# Reading a nanobody interface with a Spiroplasma PPC domain protein

The starting design is a nanobody of 113 residues, modelled against a helix and nearby loops of a PPC domain-containing DNA-binding protein from an unclassified Spiroplasma. It meets the target with all three CDR loops and part of its framework.

Starting nanobody: QVQLQESGGGLVQAGGSLRLSCAASGNTSGIKLMGWYRQAPGKEREFVAAIGSDDYTLYADSVKGRFTISRDNAKNTVYLQMNSLKPEDTAVYYCASIGLGYWGQGTQVTVSS

Target, possibly one domain of the full protein: MKIKKMIGNKYALIIEKDEMIIKTLEQFAIKENIGMAQFQMIGAITNVTLGYIPKKSTDYVKKIFLEQYELLSTIGTIIWDEKDRNKPIIHCHTTFGNDNFNVIGGVIC

This is the structural model for those sequences.
């Protein structure tokens, strides 16, 4: 990953090819000692796993998307669990487009 | 409230070694992930190393293989063993509770050529 700290507690982050979004953001939060943040991103993505928790379930229903997609609207938060502070919690919601201009969305896993 | 106190800094010649200590006191029950950061004159503070409660460790590329982070949970103390020191390692070294926002006051490390 490439990190540039900007004025006003803002960062520019480049997640490079073959880097996993969630793991990269976890390492970023540790390296910059981020206690709480919100983020947005764009770019191209492959091998993304989306999740959704059905009503009355505690488990994600997951789907893996192996092709290349355009990341259109992706937002999330970095927070820390008050009970377990060994790693941050990255909560990331996304929409992405395919080569037929269809849009797919969900929670990045 | 948590207080973090660094010690073990000093002047050392290039190629030498130092061991930094960070003692945590106060309400330490929520502190799981500890780390070291450093700031050289005229530069931004940068990450050095982190250690979790479950043997998790993370190192900056610039120190990997030369520095070792460890902890003694009975003493609430985190250590940074710094070997093969270079002049570029000259900085104030800060201990931190990662994610909780507690910082030590820093300890000076100076590596002479």
């Amino acid at each position: 990953m490439k990190i540039k700290k900007m004025i006003g507690n803002k960062y520019a982050l480049i997640i490079e090819k073959d880097e996993m979004i969630i793991k990269t953001l976890e390492q970023f939060a540790i390296k910059e000692n981020i206690g709480m943040a919100q983020f947005q991103m764009i770019g191209a993505i492959t091998n993304v796993t989306l999740g959704y928790i059905p009503k009355k379930s505690t488990d994600y229903v997951k789907k893996i998307f192996l092709e290349q997609y355009e990341l259109l609207s992706t937002i999330g938060t970095i927070i820390w669990d008050e009970k377990d502070r060994n790693k941050p919690i990255i909560h990331c919601h996304t929409t992405f487009g395919n080569d037929n201009f269809n849009v797919i969305g969900g929670v990045i896993c | 409230q948590v207080q973090l106190q660094e010690s073990g800094g000093g002047l050392v010649q290039a190629g030498g070694s130092l061991r930094l200590s960070c003692a945590a006191s106060g309400n330490t029950s929520g502190i799981k992930l500890m780390g070291w950061y450093r700031q050289a004159p005229g530069k931004e503070r940068e990450f050095v190393a982190a250690i979790g409660s479950d043997d998790y460790t993370l190192y900056a590329d610039s120190v990997k293989g030369r520095f070792t982070i460890s902890r003694d949970n009975a003493k609430n103390t985190v250590y940074l063993q710094m070997n093969s020191l270079k002049p570029e390692d000259t900085a104030v070294y800060y201990c931190a509770s990662i994610g909780l926002g507690y910082w030590g006051q820093g300890t000076q490390v100076t590596v002479s050529s």

Residues are numbered sequentially along each chain, not by an antibody scheme. The nanobody's L33, F47, Y56, L58 and I98 gather around I30 on the target helix, and its Y37 hydrogen bonds to that residue's backbone. L33 and I98 also touch target W80. Target N33 meets the nanobody's Y37, G99 and W103, while the target loop bearing R85 and N86 lies against the nanobody's K32, L33, S53 and L100.

All structures and binding effects here are computed predictions, not measurements. Each step mutates the reference, meaning the best nanobody so far, and its mutations are carried forward only if the variant does better.

1. How does L33H/D54L change affinity for the target? It probably lowers it greatly. In the reference, L33 of CDR1 rests against target I30, W80 and N86, while D54 of CDR2 only grazes N86. The variant cannot be placed reliably on the target, so its contacts are unknown. A polar histidine may be a poor partner for the hydrophobic I30 and W80, but the effects of the two mutations cannot be separated.

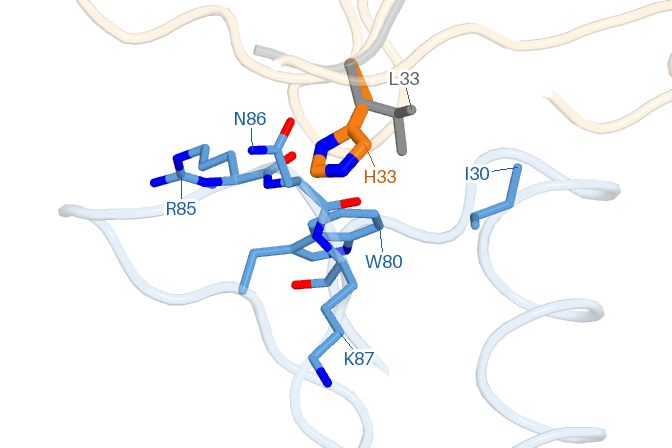
L33H is laid onto the reference pose, with the old side chain in gray, the new one in orange and target I30, W80, R85, N86 and K87 in blue. Dashes in these pictures mark polar contacts in a single prediction; the discussion ignores those that don't recur across predictions.

2. How would you characterise the effect of L33I/S97A on binding? It is very unfavourable: predicted binding suffers badly. S97 in CDR3 hardly reaches target N33, whereas L33 has its place beside target I30 and W80. No dependable pose emerges for the variant. Isoleucine is also hydrophobic but branches closer to the backbone than leucine, so shape may matter, although losing the serine hydroxyl could contribute too.

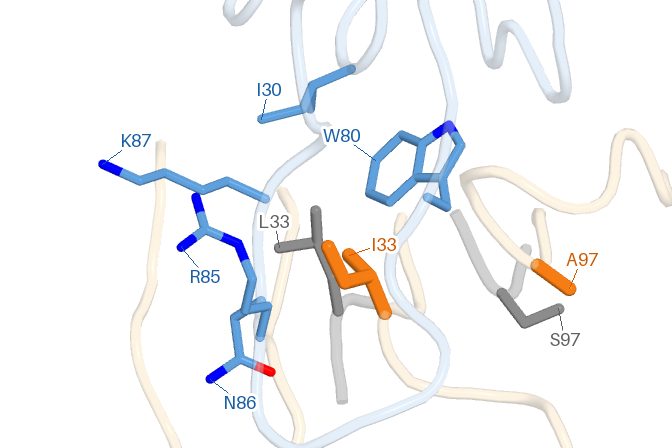
L33I/S97A is shown with target I30, W80, R85, N86 and K87.

3. Is L58V/G99E a help, a hindrance or neither for binding? The prediction is a major hindrance. L58 in CDR2 leans on target I30, and the backbone of G99 in CDR3 hydrogen bonds to target N33. Valine shortens the first side chain, and glutamate puts bulk and charge where there was no side chain. Either could explain why the variant finds no settled position.

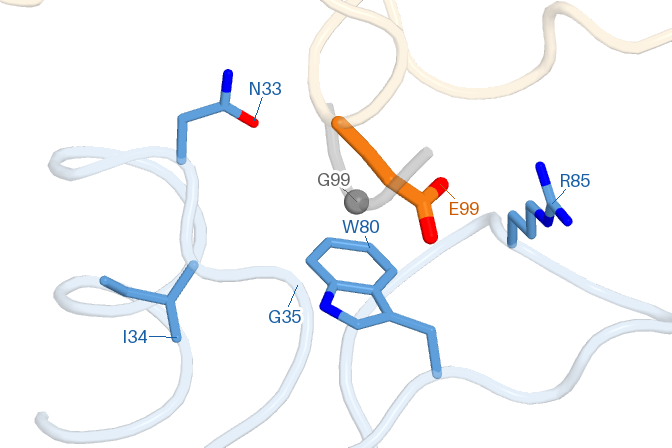
G99E appears with target N33, I34, G35, W80 and R85.

4. What does L58Q/I98S do to affinity? It probably reduces it sharply. Both original residues touch target I30, and I98 in CDR3 also touches W80. The replacements are polar, and serine is much smaller than isoleucine, so the pair plausibly thins the hydrophobic cover over I30. The modelled complex is too uncertain to confirm this.

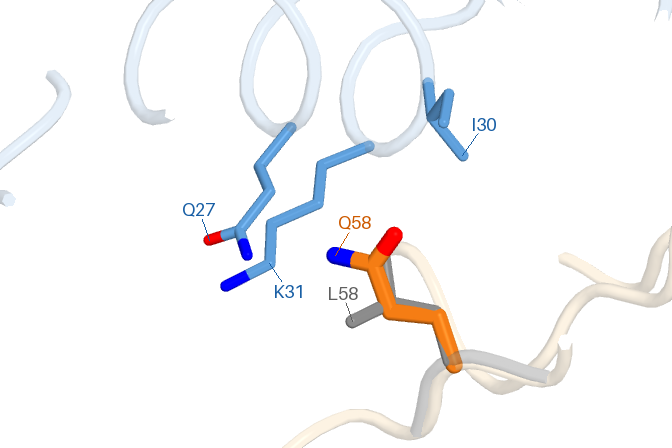
L58Q is overlaid on the reference pose beside target Q27, I30 and K31.

5. What is the effect of G99W/L100D on binding? It is unfavourable: binding is predicted to suffer. These CDR3 neighbours supply the backbone bond to target N33 and a packing contact with target R85, and neither can be traced with confidence in the variant. Aspartate might seem a natural partner for arginine, but any attraction apparently fails to offset the lost leucine, the bulky tryptophan or both.

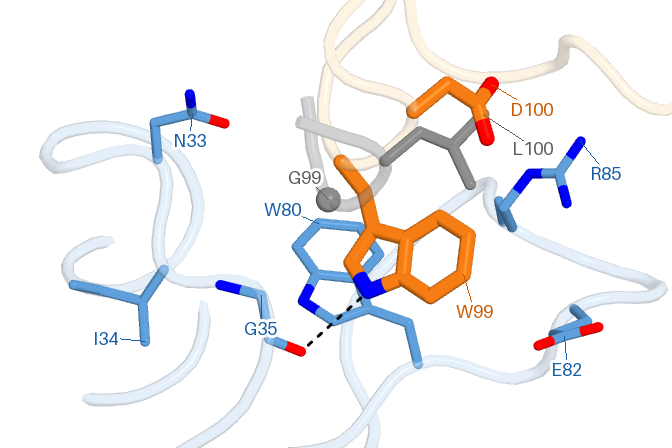
G99W/L100D is drawn with target N33, I34, G35, W80, E82 and R85.

6. What is your verdict on L33Q/S97G: help, hindrance or neither? It is a predicted hindrance, and the variant's placement is unclear. Glutamine brings a polar amide to the spot where leucine meets target I30 and W80. Glycine replaces a serine that only brushes target N33, but it could make CDR3 more flexible, so either mutation may be responsible.

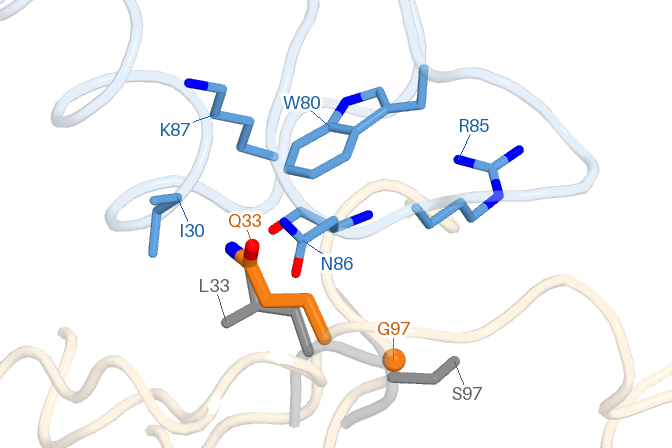
L33Q/S97G is shown alongside target I30, W80, R85, N86 and K87.

7. How does L33V alone change affinity? It probably lowers it. Here the loss belongs to the nanobody's position 33, where packing against target I30, W80 and N86 gives way to an unresolved pose. Valine is hydrophobic but one carbon shorter than leucine, which suggests that the site needs leucine's reach and shape as well as its nonpolar character.

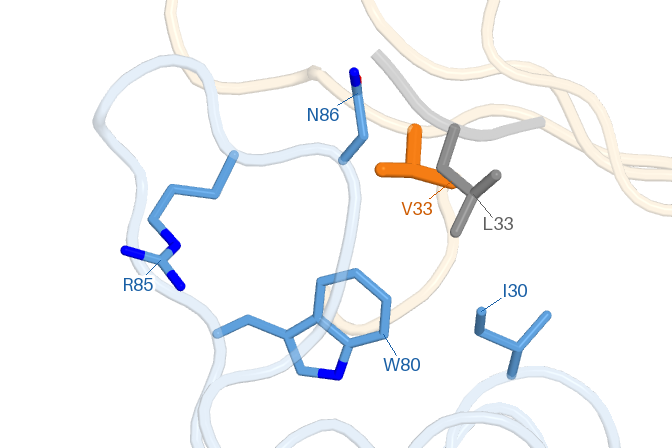
L33V appears beside target I30, W80, R85 and N86.

8. How would you describe the effect of G99K on binding? It is strongly unfavourable: modelled binding falls a long way. Glycine bonds to target N33 through its backbone, which lysine could do in principle, yet the variant has no convincing fit. A long side chain may lack room here, and a positive charge may also sit poorly near target R85.

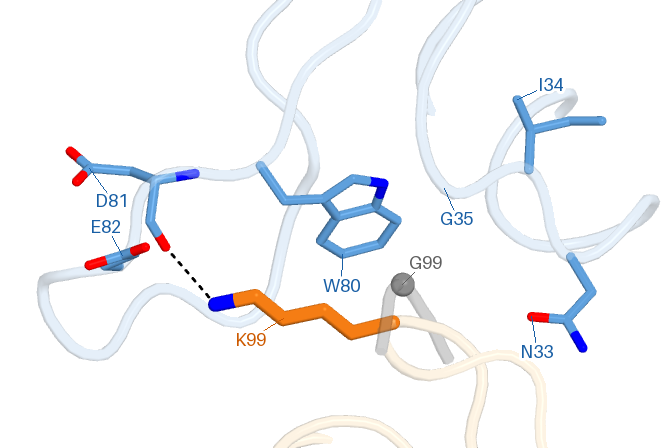
G99K is drawn with target N33, I34, G35, W80, D81 and E82.

9. Does L33Y help binding, hinder it or do neither? It is expected to hinder it severely. Leucine sits among target I30, W80 and N86, while the tyrosine variant yields no trustworthy contacts. An aromatic ring can pair well with tryptophan, but this one is perhaps too large and rigid for the space that leucine fills.

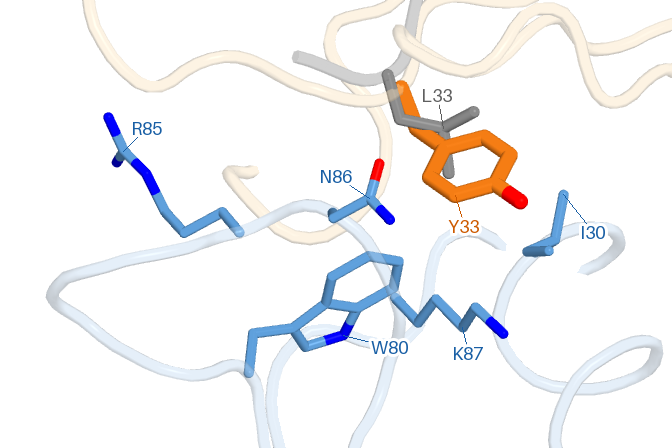
L33Y is shown with target I30, W80, R85, N86 and K87.

10. What happens to affinity with G52L? It probably drops. G52 in CDR2 makes only glancing contact with target N86, so a larger residue might be expected to add packing. Instead the pose becomes uncertain. The contacts do not explain the loss, though leucine could crowd its neighbours or disturb the adjacent S53, which hydrogen bonds to target N86.

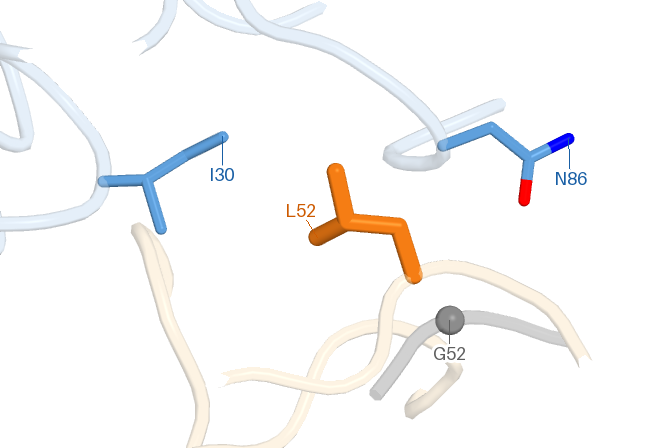
G52L appears with target I30 and N86.

11. How would you characterise the effect of L58V by itself? It is unfavourable: computed binding weakens. Leucine reaches target I30, and valine's shorter, differently branched side chain may fit it less well, though there is no firm pose to inspect. The loss is milder than with L58V/G99E in step 3, suggesting that the glutamate does harm of its own there.

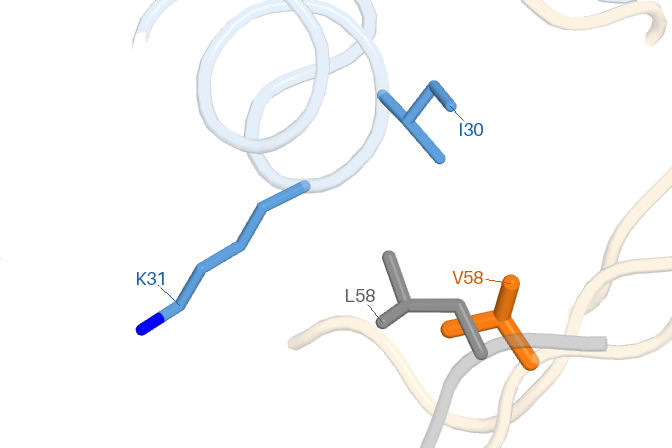
L58V is drawn beside target I30 and K31.

12. Would you call L33Q/Y56S a help, a hindrance or neither? By prediction it is a serious hindrance. Y56 in CDR2 joins L33 in covering target I30, and the variant, with an amide and a small hydroxyl side chain in their places, does not dock convincingly. The loss exceeds that of step 6, which also contains L33Q. This hints that the tyrosine matters, although S97G in that step clouds the comparison.

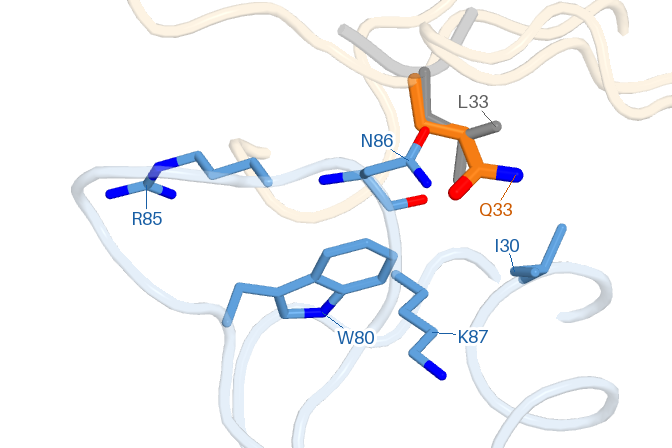
L33Q is shown among target I30, W80, R85, N86 and K87.

13. How does D54N/G99S change affinity for the target? It probably raises it. Where D54 only grazes target N86, the neutral N54 packs against it. S99 keeps the backbone bond to target N33 and adds both a contact with W80 and a hydrogen bond to R85. Serine seems small enough to fit where the longer residues do not, while offering a useful hydroxyl. Both positions gain contacts, so neither earns sole credit, and the double mutant becomes the reference.

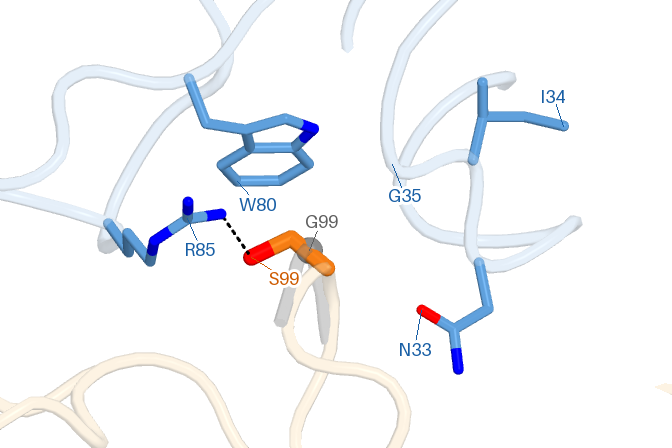
G99S appears with target N33, I34, G35, W80 and R85.

14. What effect does G30S/L33S have on binding? A very unfavourable one is predicted. The nanobody's G30, in CDR1, just skims target R85, while L33 still lies against target I30, W80 and N86. The variant's position cannot be pinned down. Serine is probably too small and polar to stand in for leucine, though replacing the glycine may also alter the loop.

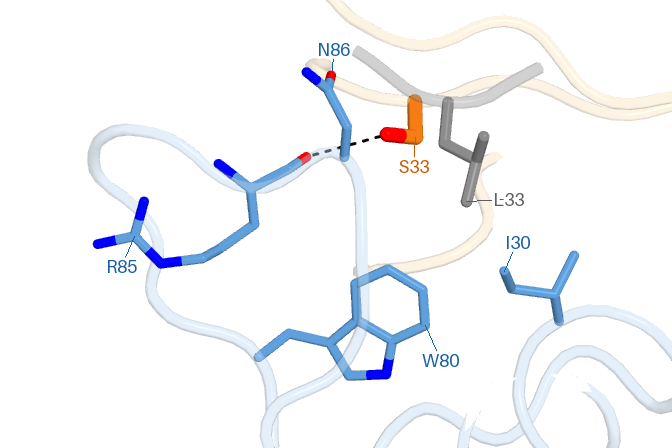
L33S is drawn with target I30, W80, R85 and N86.

15. Is Y56L a help, a hindrance or neither? It is a large hindrance to predicted binding. Tyrosine rests on target I30, and exchanging it for leucine is enough to leave the complex without a credible arrangement. Since leucine is hydrophobic too, the position appears to need something more particular, perhaps the broad, flat face of the ring.

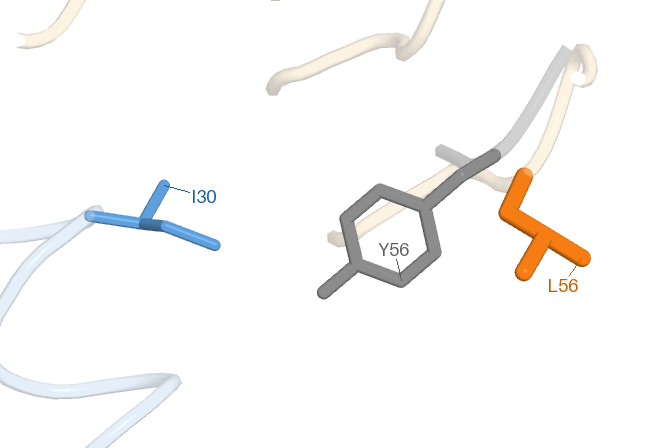
Y56L is shown next to target I30.

16. What does L58I do to affinity? It probably lowers it steeply. In the current reference, L58 lies along the target helix, touching Q27, I30 and K31, whereas the isoleucine variant has no well-defined pose. Isoleucine and valine both branch at the first side-chain carbon, so their shared outcome suggests that this shape fits the helix surface poorly.

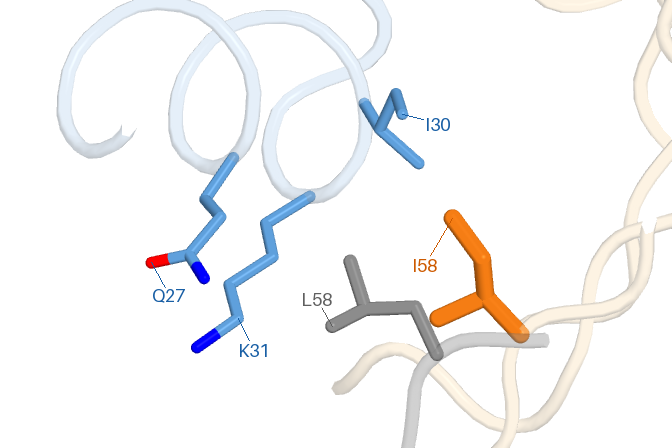
L58I appears alongside target Q27, I30 and K31.

17. How would you characterise the effect of K32Y on binding? It is favourable: predicted binding improves. K32 in CDR1 touches target R85 and N86. Tyrosine keeps both contacts, extends to K83 and D84, and hydrogen bonds to the backbone of K83. The ring plausibly gives this target loop a broader surface to lie on, and removing a positive charge near its K83 and R85 may help. K32Y joins D54N/G99S in the reference.

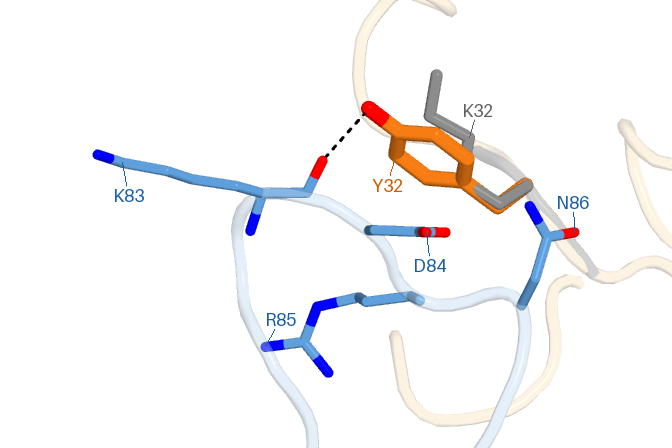
K32Y is drawn with target K83, D84, R85 and N86.

18. What is your verdict on S97T: help, hindrance or neither? It is a predicted help. Serine scarcely meets target N33, whereas T97 hydrogen bonds to it. Because the bond comes from the nanobody's backbone, the added methyl group probably acts indirectly, perhaps by steadying CDR3 in a suitable shape. The reference takes on S97T.

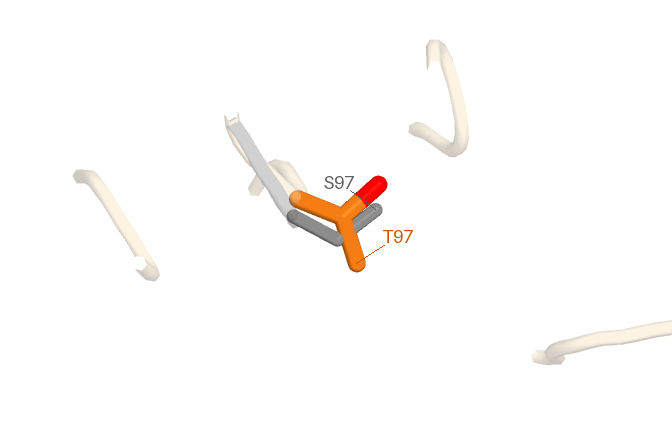
S97T is shown alone, with no target residue near enough to be drawn.

19. How does S53T/D55G change affinity for the target? It probably raises it. T53 in CDR2 preserves serine's backbone and side-chain hydrogen bonds to target N86, and position 55 makes no lasting contact before or after. The contacts therefore do not explain the gain. Threonine might restrain the loop, or glycine might ease its turn, and the two mutations are kept together.

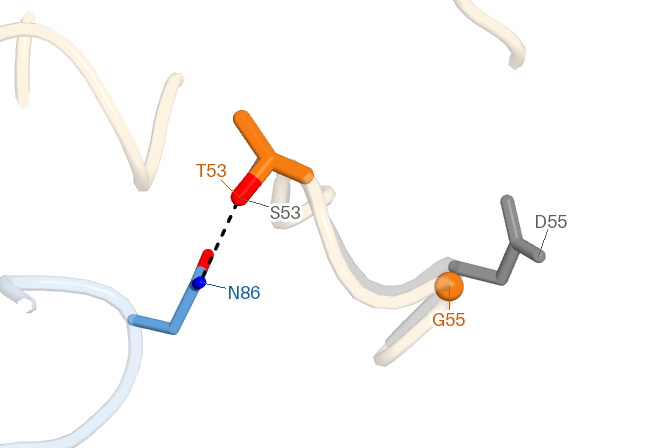
S53T/D55G appears with target N86.

The best design overall carries K32Y/S53T/D54N/D55G/S97T/G99S. It is predicted to bind far better than the starting nanobody, with moderate confidence in the modelled interface.

Final nanobody: QVQLQESGGGLVQAGGSLRLSCAASGNTSGIYLMGWYRQAPGKEREFVAAIGTNGYTLYADSVKGRFTISRDNAKNTVYLQMNSLKPEDTAVYYCATISLGYWGQGTQVTVSS

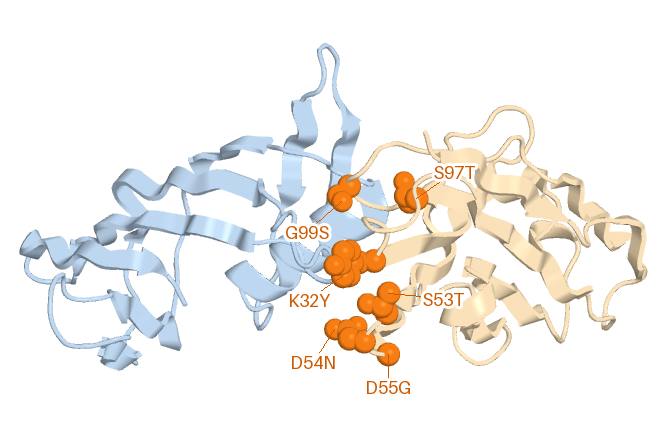
The whole final complex shows the target in pale blue and the nanobody in pale orange, with side chains that differ from the start as orange spheres.

What does this target want from a binder? The predictions favour a closely fitted hydrophobic cover over its I30 and W80. On the nanobody, that means leucine at 33, tyrosine at 56 and leucine at 58, where even other hydrophobic residues do worse. I98 belongs to the same cluster, though it is changed only as part of a pair. Framework residues Y37, F47 and W103 complete the contact with target I30, K31 and N33, but no step tests them.

Around that core, the predictions favour hydrogen bonds and packing with the target's loops. Tyrosine at nanobody position 32 lies along target K83 to N86, and a small hydroxyl residue at 53 and asparagine at 54 meet N86, accompanied by glycine at 55. Threonine at 97 and serine at 99 hold target N33 through their backbones, with the serine also reaching W80 and R85. The changes to avoid, on these predictions, are replacing the nanobody's L33, removing the ring at 56, putting valine or isoleucine at 58, adding leucine's bulk at 52, and placing a large or charged side chain at 99.